# Fitting a minibinder to a TonB C-terminal domain

The binder covers a patch of strands and loops on a TonB C-terminal domain-containing protein from Nannocystis. The strands present mostly nonpolar side chains, while the surrounding loops mix leucines and prolines with glycines and polar residues.

Target sequence: MLARVLPTLALSLFACAAKLPSGISQLPLTVSVPQVTCPAVTNGAVHGTVVLDVQVGLGGRVELVHIDHDIGGGCGEIAAAALREAAFLPALDTDGHPVAHLFRYEYEFAAAK

Starting binder, 66 residues: SDENYGPFAPVVAKAEARGVTTDDELVELVRRRFAKAMAGVPPEQRERQARSYARGARRYLEERRQ

Computed backbone of the complex, before any changes:
């Protein structure tokens, strides 16, 4: 009797709820984000990713972009410009309706060859 | 603006061109168009998510028919 219940219950707890904001059933999903270069990354002067807060509206367009963590070399502004042209599936509330939602995005620059 | 349906514009245009009238047809267009974007969604949830986005796309389709 004991062996039939415990393993399946443990797996279920990992699937569900811990990371979604209250009232949200789906975070925005990436449809397209322009892949651009930053000269300072290409030249090796700076490295890493730019962290931004991005608000996606009901129609899946980017409404606001705020640079949360820049890496320097003008890269933050380049990443922000790329995200203003991005497209997402909007967030969904718990009733399945699209809602405007602000979420964290980590932008990685394209490699130049 | 209404011409700014974002990623839904191709879905709405295709639905209009084909004369899509049912929710099931619209869900299929959404599912096909956004298969890549939804690939990270667990399989058992994708139908529900596709229906939710199709409900939004229907609103845009109805706005164009006015």
């Amino acid at each position: 009797m004991l062996a039939r219940v415990l393993p399946t219950l443990a797996l279920s707890l990992f699937a569900c709820a811990a990371k979604l904001p209250s009232g949200i059933s789906q975070l925005p999903l990436t449809v397209s984000v322009p892949q651009v270069t930053c000269p300072a990354v290409t030249n090796g002067a700076v490295h890493g990713t730019v962290v931004l807060d991005v608000q996606v509206g009901l129609g899946g367009r980017v409404e606001l972009v705020h640079i949360d963590h820049d890496i320097g070399g003008g890269c933050g502004e380049i990443a922000a410009a790329a995200l203003r042209e991005a497209a997402f599936l909007p967030a969904l509330d718990t009733d399945g309706h699209p809602v405007a939602h602000l979420f964290r995005y980590e932008y990685e620059f394209a490699a130049a060859k | 603006s209404d011409e700014n349906y974002g990623p839904f514009a191709p879905v709405v245009a295709k639905a209009e061109a084909r004369g899509v009238t049912t929710d099931d047809e619209l869900v299929e267009l959404v599912r096909r168009r956004f298969a890549k974007a939804m690939a990270g969604v667990p399989p058992e949830q994708r139908e529900r998510q596709a229906r939710s986005y199709a409900r939004g796309a229907r609103r845009y389709l109805e706005e164009r028919r006015q």

On the strands lie target Leu29, Val31, Ala87 and Leu89, and the target's loops add Gln26, Arg61, Pro90, Leu92 and Pro98. The binder meets this patch with three helices and adjoining loops. All structures and binding effects here are computed, not measured. Each round edits the template, meaning the best design so far.

## Round 1

Met38→Gly/Arg55→Leu is expected to give a far weaker binder. In the template, Met38 on helix 2 rests against target Leu89, while Arg55 on helix 3 only grazes target Asp95 and Gly96. The variant cannot be placed reliably. Glycine removes a nonpolar side chain and may loosen the helix, but either edit could be responsible.

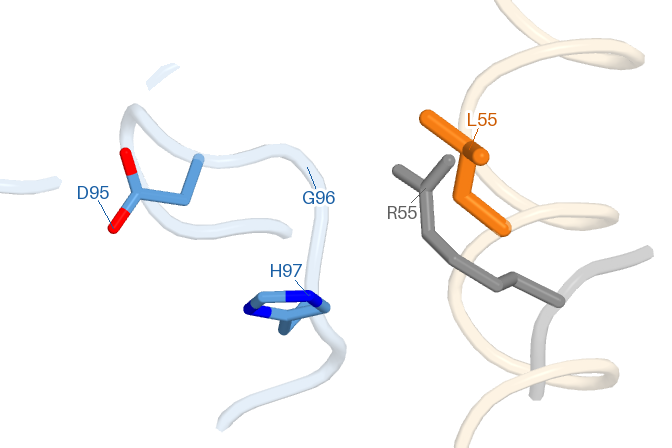
Arg55→Leu, with the old side chain gray, the new one orange, and target Asp95, Gly96 and His97 blue. Throughout, dashed lines are the polar contacts of just the one model drawn; some don't hold up in repeat predictions, and the text doesn't count them.

## Round 2

Asn4→His/Ser52→Ala leaves predicted affinity about the same, and the template stays. In the binder's opening loop, His4 gives up the contact with target Arg61. On helix 3, Ala52 sits against target Leu92 and Gly96 as serine does, suggesting that the hydroxyl adds little in this template.

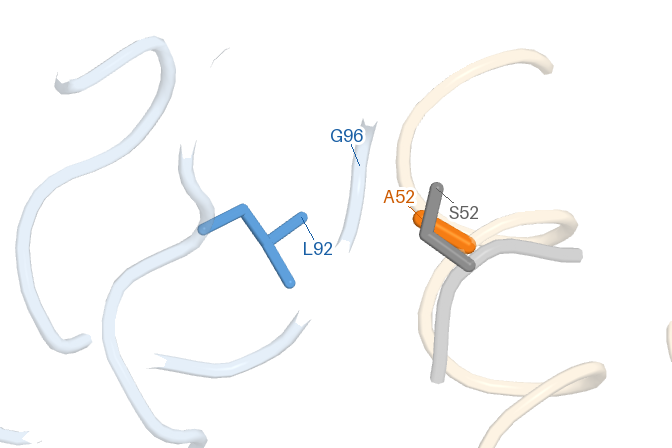
Ser52→Ala beside target Leu92 and Gly96.

## Round 3

With Pro7→Leu/Ala37→Trp, computed binding goes down sharply. The template's loop residue Pro7 nestles among target Val31, Gly60 and Ala87, and Ala37 on helix 2 meets the same valine. No dependable arrangement emerges for the variant, perhaps because the larger side chains crowd this spot.

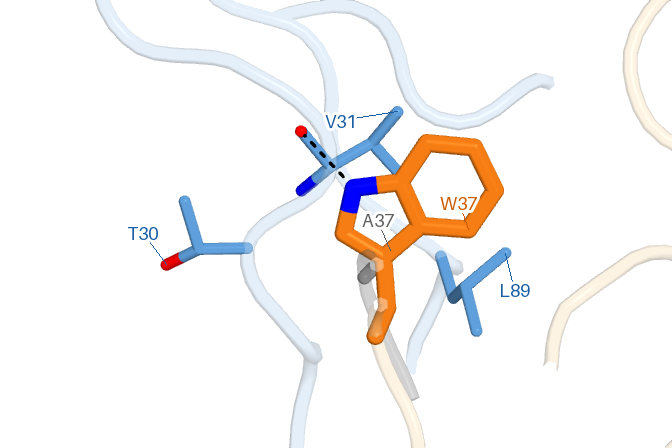
Ala37→Trp with target Thr30, Val31 and Leu89.

## Round 4

Predicted affinity is higher with Gln45→Lys/Tyr60→Met, and both helix 3 edits enter the template. Neither glutamine nor lysine at binder position 45 holds a steady contact here. Tyr60 skims target Leu58 and Gly59, and Met60 skims only the latter. These contacts do not explain the gain.

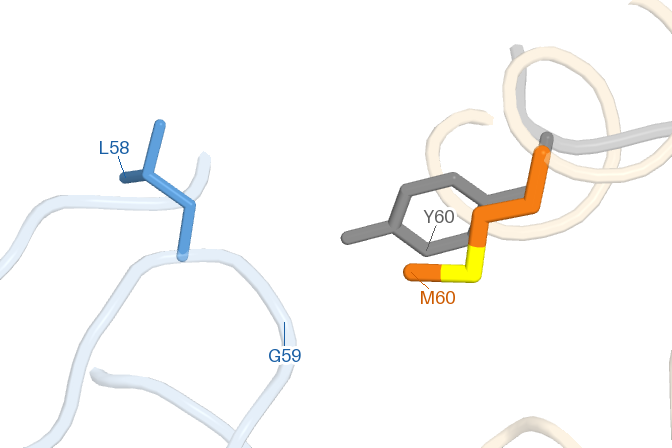
Tyr60→Met near target Leu58 and Gly59.

## Round 5

Asn4→Trp/Val41→Asn is computed to be strongly unfavorable. Trp4, like the asparagine it replaces, hardly reaches target Arg61. In the loop after helix 2, Val41 lies against target Leu29, whereas Asn41 hydrogen-bonds to target Gln26, as binder Lys45 now does too. Polar groups must shed water to pair up, so the new bonds may bring little net benefit.

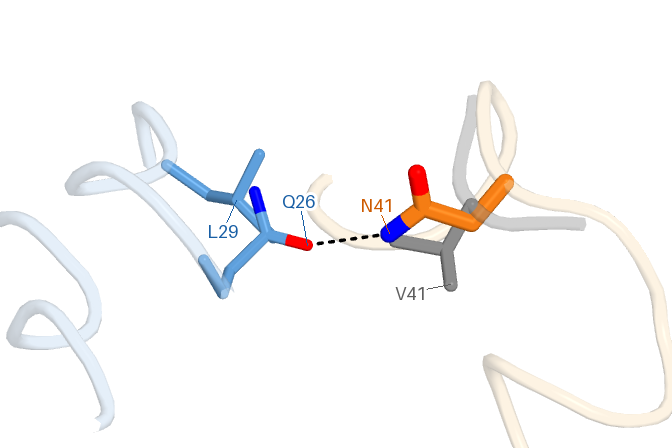
Val41→Asn with target Gln26 and Leu29.

## Round 6

Predicted affinity is much lower for Pro7→His/Ala37→Ser. Both template residues touch target Val31, and the variant has no trustworthy placement from which to read new contacts. Polar side chains plausibly suit this nonpolar spot poorly, and losing proline may also slacken the binder's loop.

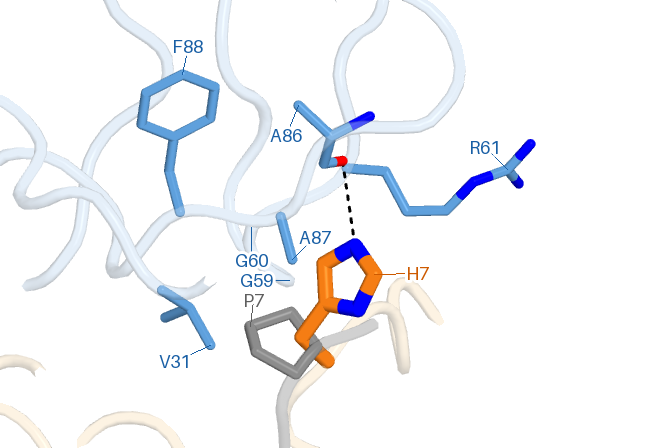
Pro7→His amid target residues including Val31, Gly60 and Ala87.

## Round 7

Arg33→Gln/Val41→Leu is expected to make a stronger binder and becomes the template. On helix 2, Gln33 drops arginine's faint contact with target Val31. Leu41 only brushes target Gln26 and Leu29, where valine lies firmly on the latter, and binder Met38 leaves target Leu89. Position 41 stays nonpolar, but the thinner contacts do not account for the improvement.

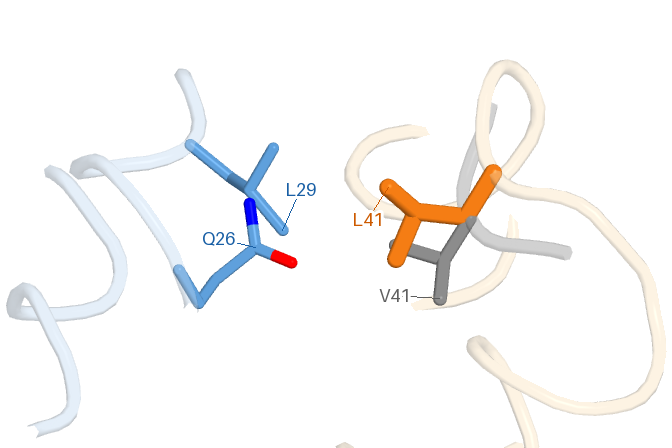
Val41→Leu beside target Gln26 and Leu29.

## Round 8

Computed binding goes up with Gln49→Asn/Gly56→Leu, and both helix 3 edits are carried forward. The shorter Asn49 no longer leans on target Gln26, yet keeps the hydrogen bond to it and the contact with target Leu92. Leu56 reaches target Pro98, where glycine offers nothing, and binder Ser52 gains a hydrogen bond to the backbone of target Gly96. Added nonpolar contact and a steadier helix are plausible reasons, though neither edit is tested alone.

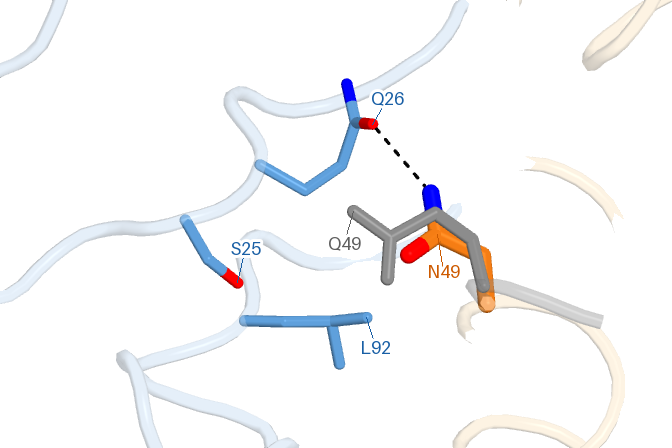
Gln49→Asn with target Ser25, Gln26 and Leu92.

## Round 9

Asn4→Asp/Lys45→Tyr is computed to be roughly neutral and is not kept. In the current template, Asn4 hydrogen-bonds to target Arg61, and Lys45 to the backbone of target Ser25. Asp4 forms a salt bridge instead, while Tyr45 loses contact and binder Arg48 takes over the backbone bond. These exchanges may simply balance.

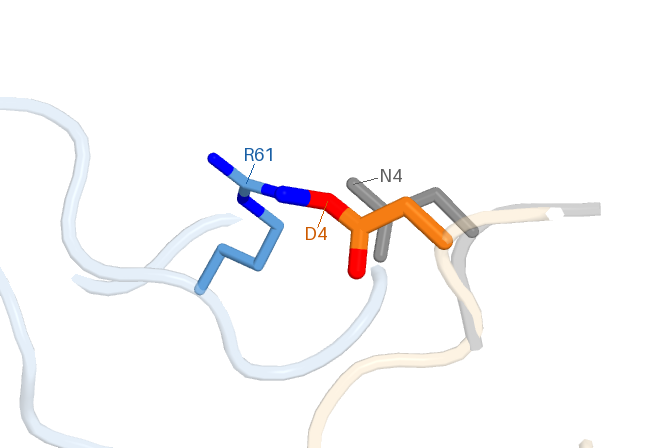
Asn4→Asp beside target Arg61, with the old binder laid onto the new pose.

## Round 10

Gly6→Gln/Asn49→Arg lowers predicted affinity greatly. Loop residue Gln6 settles against target Arg61, which glycine scarcely touches. Arg49 trades the hydrogen bond to target Gln26 for bonds to the backbone of target Ser25 and Leu27, and extends to target Leu29. Meanwhile, binder Asn4 loses its hydrogen bond, Pro7 leaves target Val31, and Leu41 leaves target Gln26. The larger residues may gain their contacts by disturbing the wider fit.

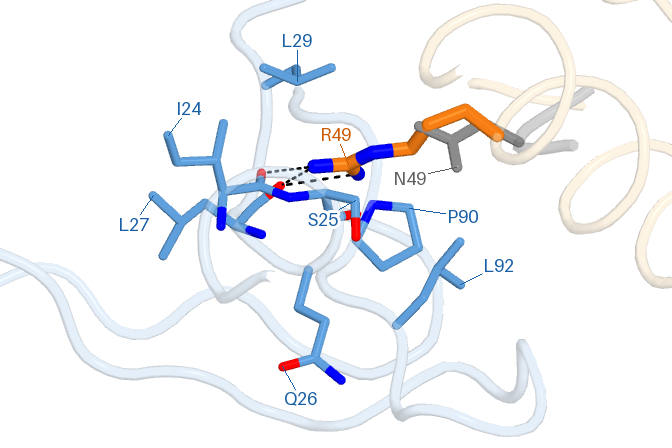
Asn49→Arg among target residues including Ser25, Gln26, Leu27, Leu29 and Leu92.

## Round 11

A far weaker binder is expected from Phe8→Gln/Ala37→Ile. Phe8 on helix 1 covers target Leu89 and Pro90, whereas Gln8 just grazes the leucine. Ile37 keeps target Val31 and adds target Leu29, while binder Leu41 loses its contact with target Gln26. Losing the aromatic cover is a likely cost, although extra bulk at position 37 may contribute.

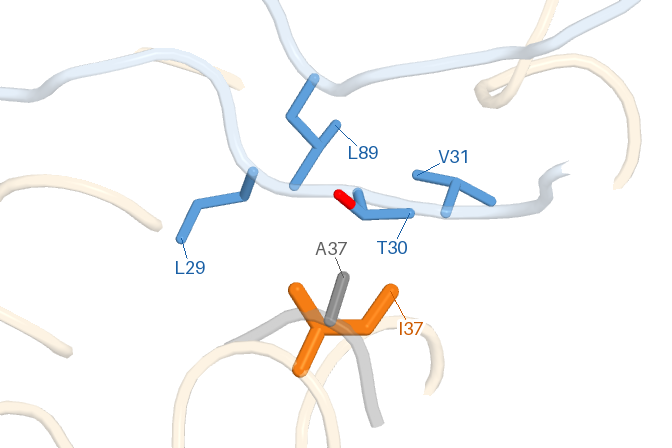
Ala37→Ile with target Leu29, Thr30, Val31 and Leu89.

## Round 12

Computed binding goes down with Pro7→Leu/Lys45→Asn. Leu7 retains target Val31 and Gly60, swaps target Ala87 for Leu89, and forms a backbone-to-backbone hydrogen bond with target Gly59. Binder positions 45 and 4 lose their bonds to target Ser25 and Arg61, respectively. Since round 9 tolerates replacing Lys45, the loss of proline's compact, rigid ring seems the likelier cause.

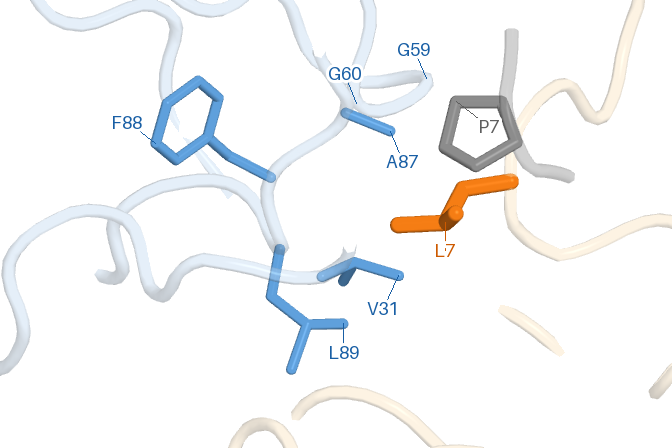
Pro7→Leu near target Val31, Gly59, Gly60, Ala87 and Leu89.

## Round 13

Predicted affinity holds about level with Ser52→Leu/Leu56→Tyr, so the template stands. Leu52 still touches target Leu92 and Gly96 but lacks serine's hydrogen bond. Tyr56 stays on target Pro98 and adds a bond to the backbone of target Leu58, while binder Asn49 slips off target Leu92. Both edited positions appear to have room for larger side chains.

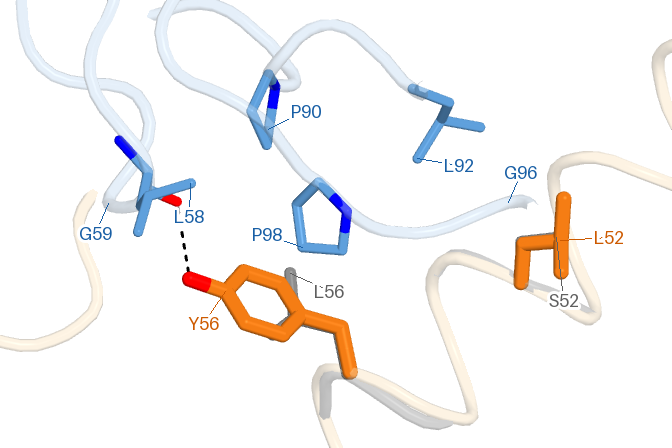
Ser52→Leu/Leu56→Tyr with target Leu58, Leu92, Gly96 and Pro98, the old binder laid onto the new pose.

## Round 14

Phe8→Arg/Leu56→Val is computed to be highly unfavorable. The template sets Phe8 on target Leu89 and Pro90, and Leu56 on target Pro98, but the variant's position is too uncertain to assign contacts. As in round 11, a polar replacement for Phe8 is the natural suspect, though valine is also shorter than leucine and less suited to a helix.

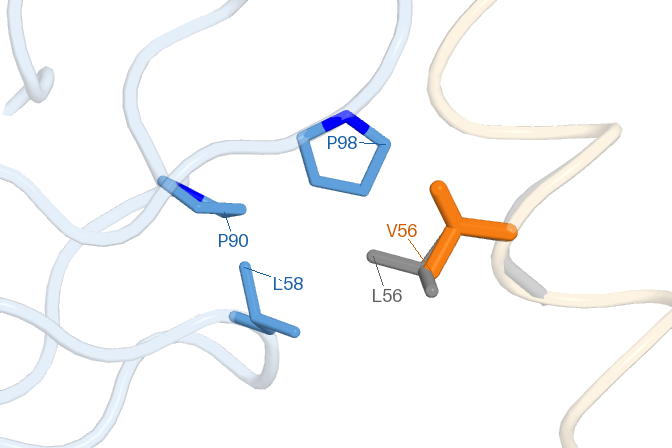
Leu56→Val with target Leu58, Pro90 and Pro98, the variant laid onto the template's pose.

## Round 15

With Ala37→Tyr/Tyr53→His, predicted affinity is far lower. Tyr37 still meets target Val31. On helix 3, His53 keeps tyrosine's contacts with target Leu89, Pro90 and Leu92, including the hydrogen bond to the proline's backbone. The losses lie elsewhere: binder Phe34 on helix 2 leaves target Val31, and binder Lys45 and Asn49 lose their hydrogen bonds. A bulky residue at 37 or a smaller ring at 53 may shift how the helices sit.

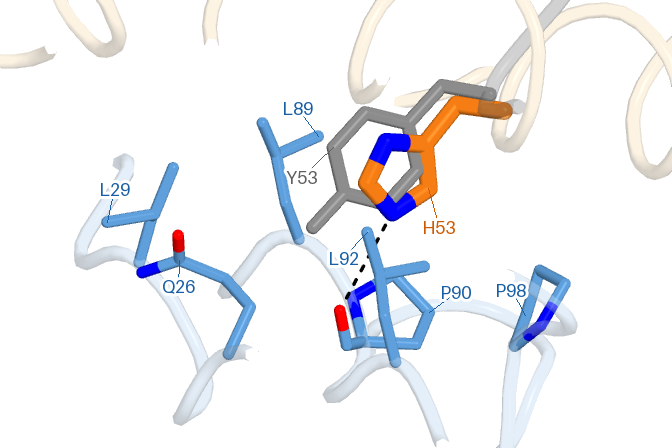
Tyr53→His among target residues including Leu89, Pro90 and Leu92.

## Round 16

Lys45→Ile/Leu56→Met leaves computed binding essentially unchanged and is not adopted. Ile45 merely brushes target Gln26, and binder Arg48 again takes over the bond to target Ser25. Met56 keeps target Pro98 and adds target Pro90, while binder Asn4 loses its bond to target Arg61. Methionine seems a fair nonpolar substitute for leucine here.

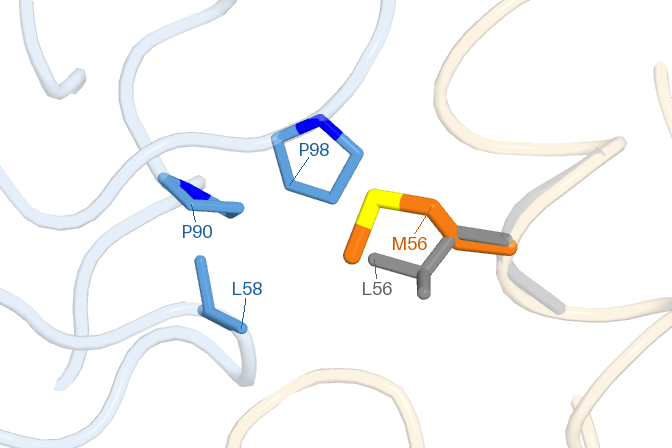
Leu56→Met with target Leu58, Pro90 and Pro98, the old binder laid onto the new pose.

## What this target wants from a binder

The best design is the template from round 8, carrying Arg33→Gln/Val41→Leu/Gln45→Lys/Gln49→Asn/Gly56→Leu/Tyr60→Met. Its predicted affinity is far higher than that of the starting binder, and its interface is modelled with confidence.

Final binder: SDENYGPFAPVVAKAEARGVTTDDELVELVRRQFAKAMAGLPPEKRERNARSYARLARRMLEERRQ

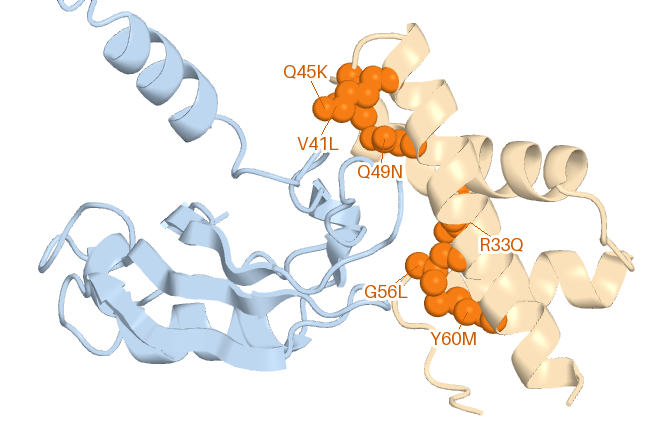
The whole final complex, with the target pale blue, the binder pale orange, and side chains that differ from the start as orange spheres.

The predictions favor a close-fitting nonpolar center. Binder Pro7 and a small Ala37 sit on target Val31, while the rings of binder Phe8, Phe34 and Tyr53 gather around target Leu89. Tyr53 also hydrogen-bonds to the backbone of target Pro90.

Around that center, they favor a nonpolar residue at binder position 41, an amide at 49 that bonds to target Gln26, and a sizable side chain at 56 (leucine, methionine or tyrosine) that reaches target Pro98. Binder positions 4, 45 and 52 supply hydrogen bonds but accept some substitutions.

Because the edits come in pairs, each preference is an inference. With that caution, the predictions argue against replacing Pro7, Ala37 or Tyr53, and against polar residues at 8 or 41, glycine at 38 and arginine at 49. They also disfavor gaining contacts at the rim at the expense of the central fit.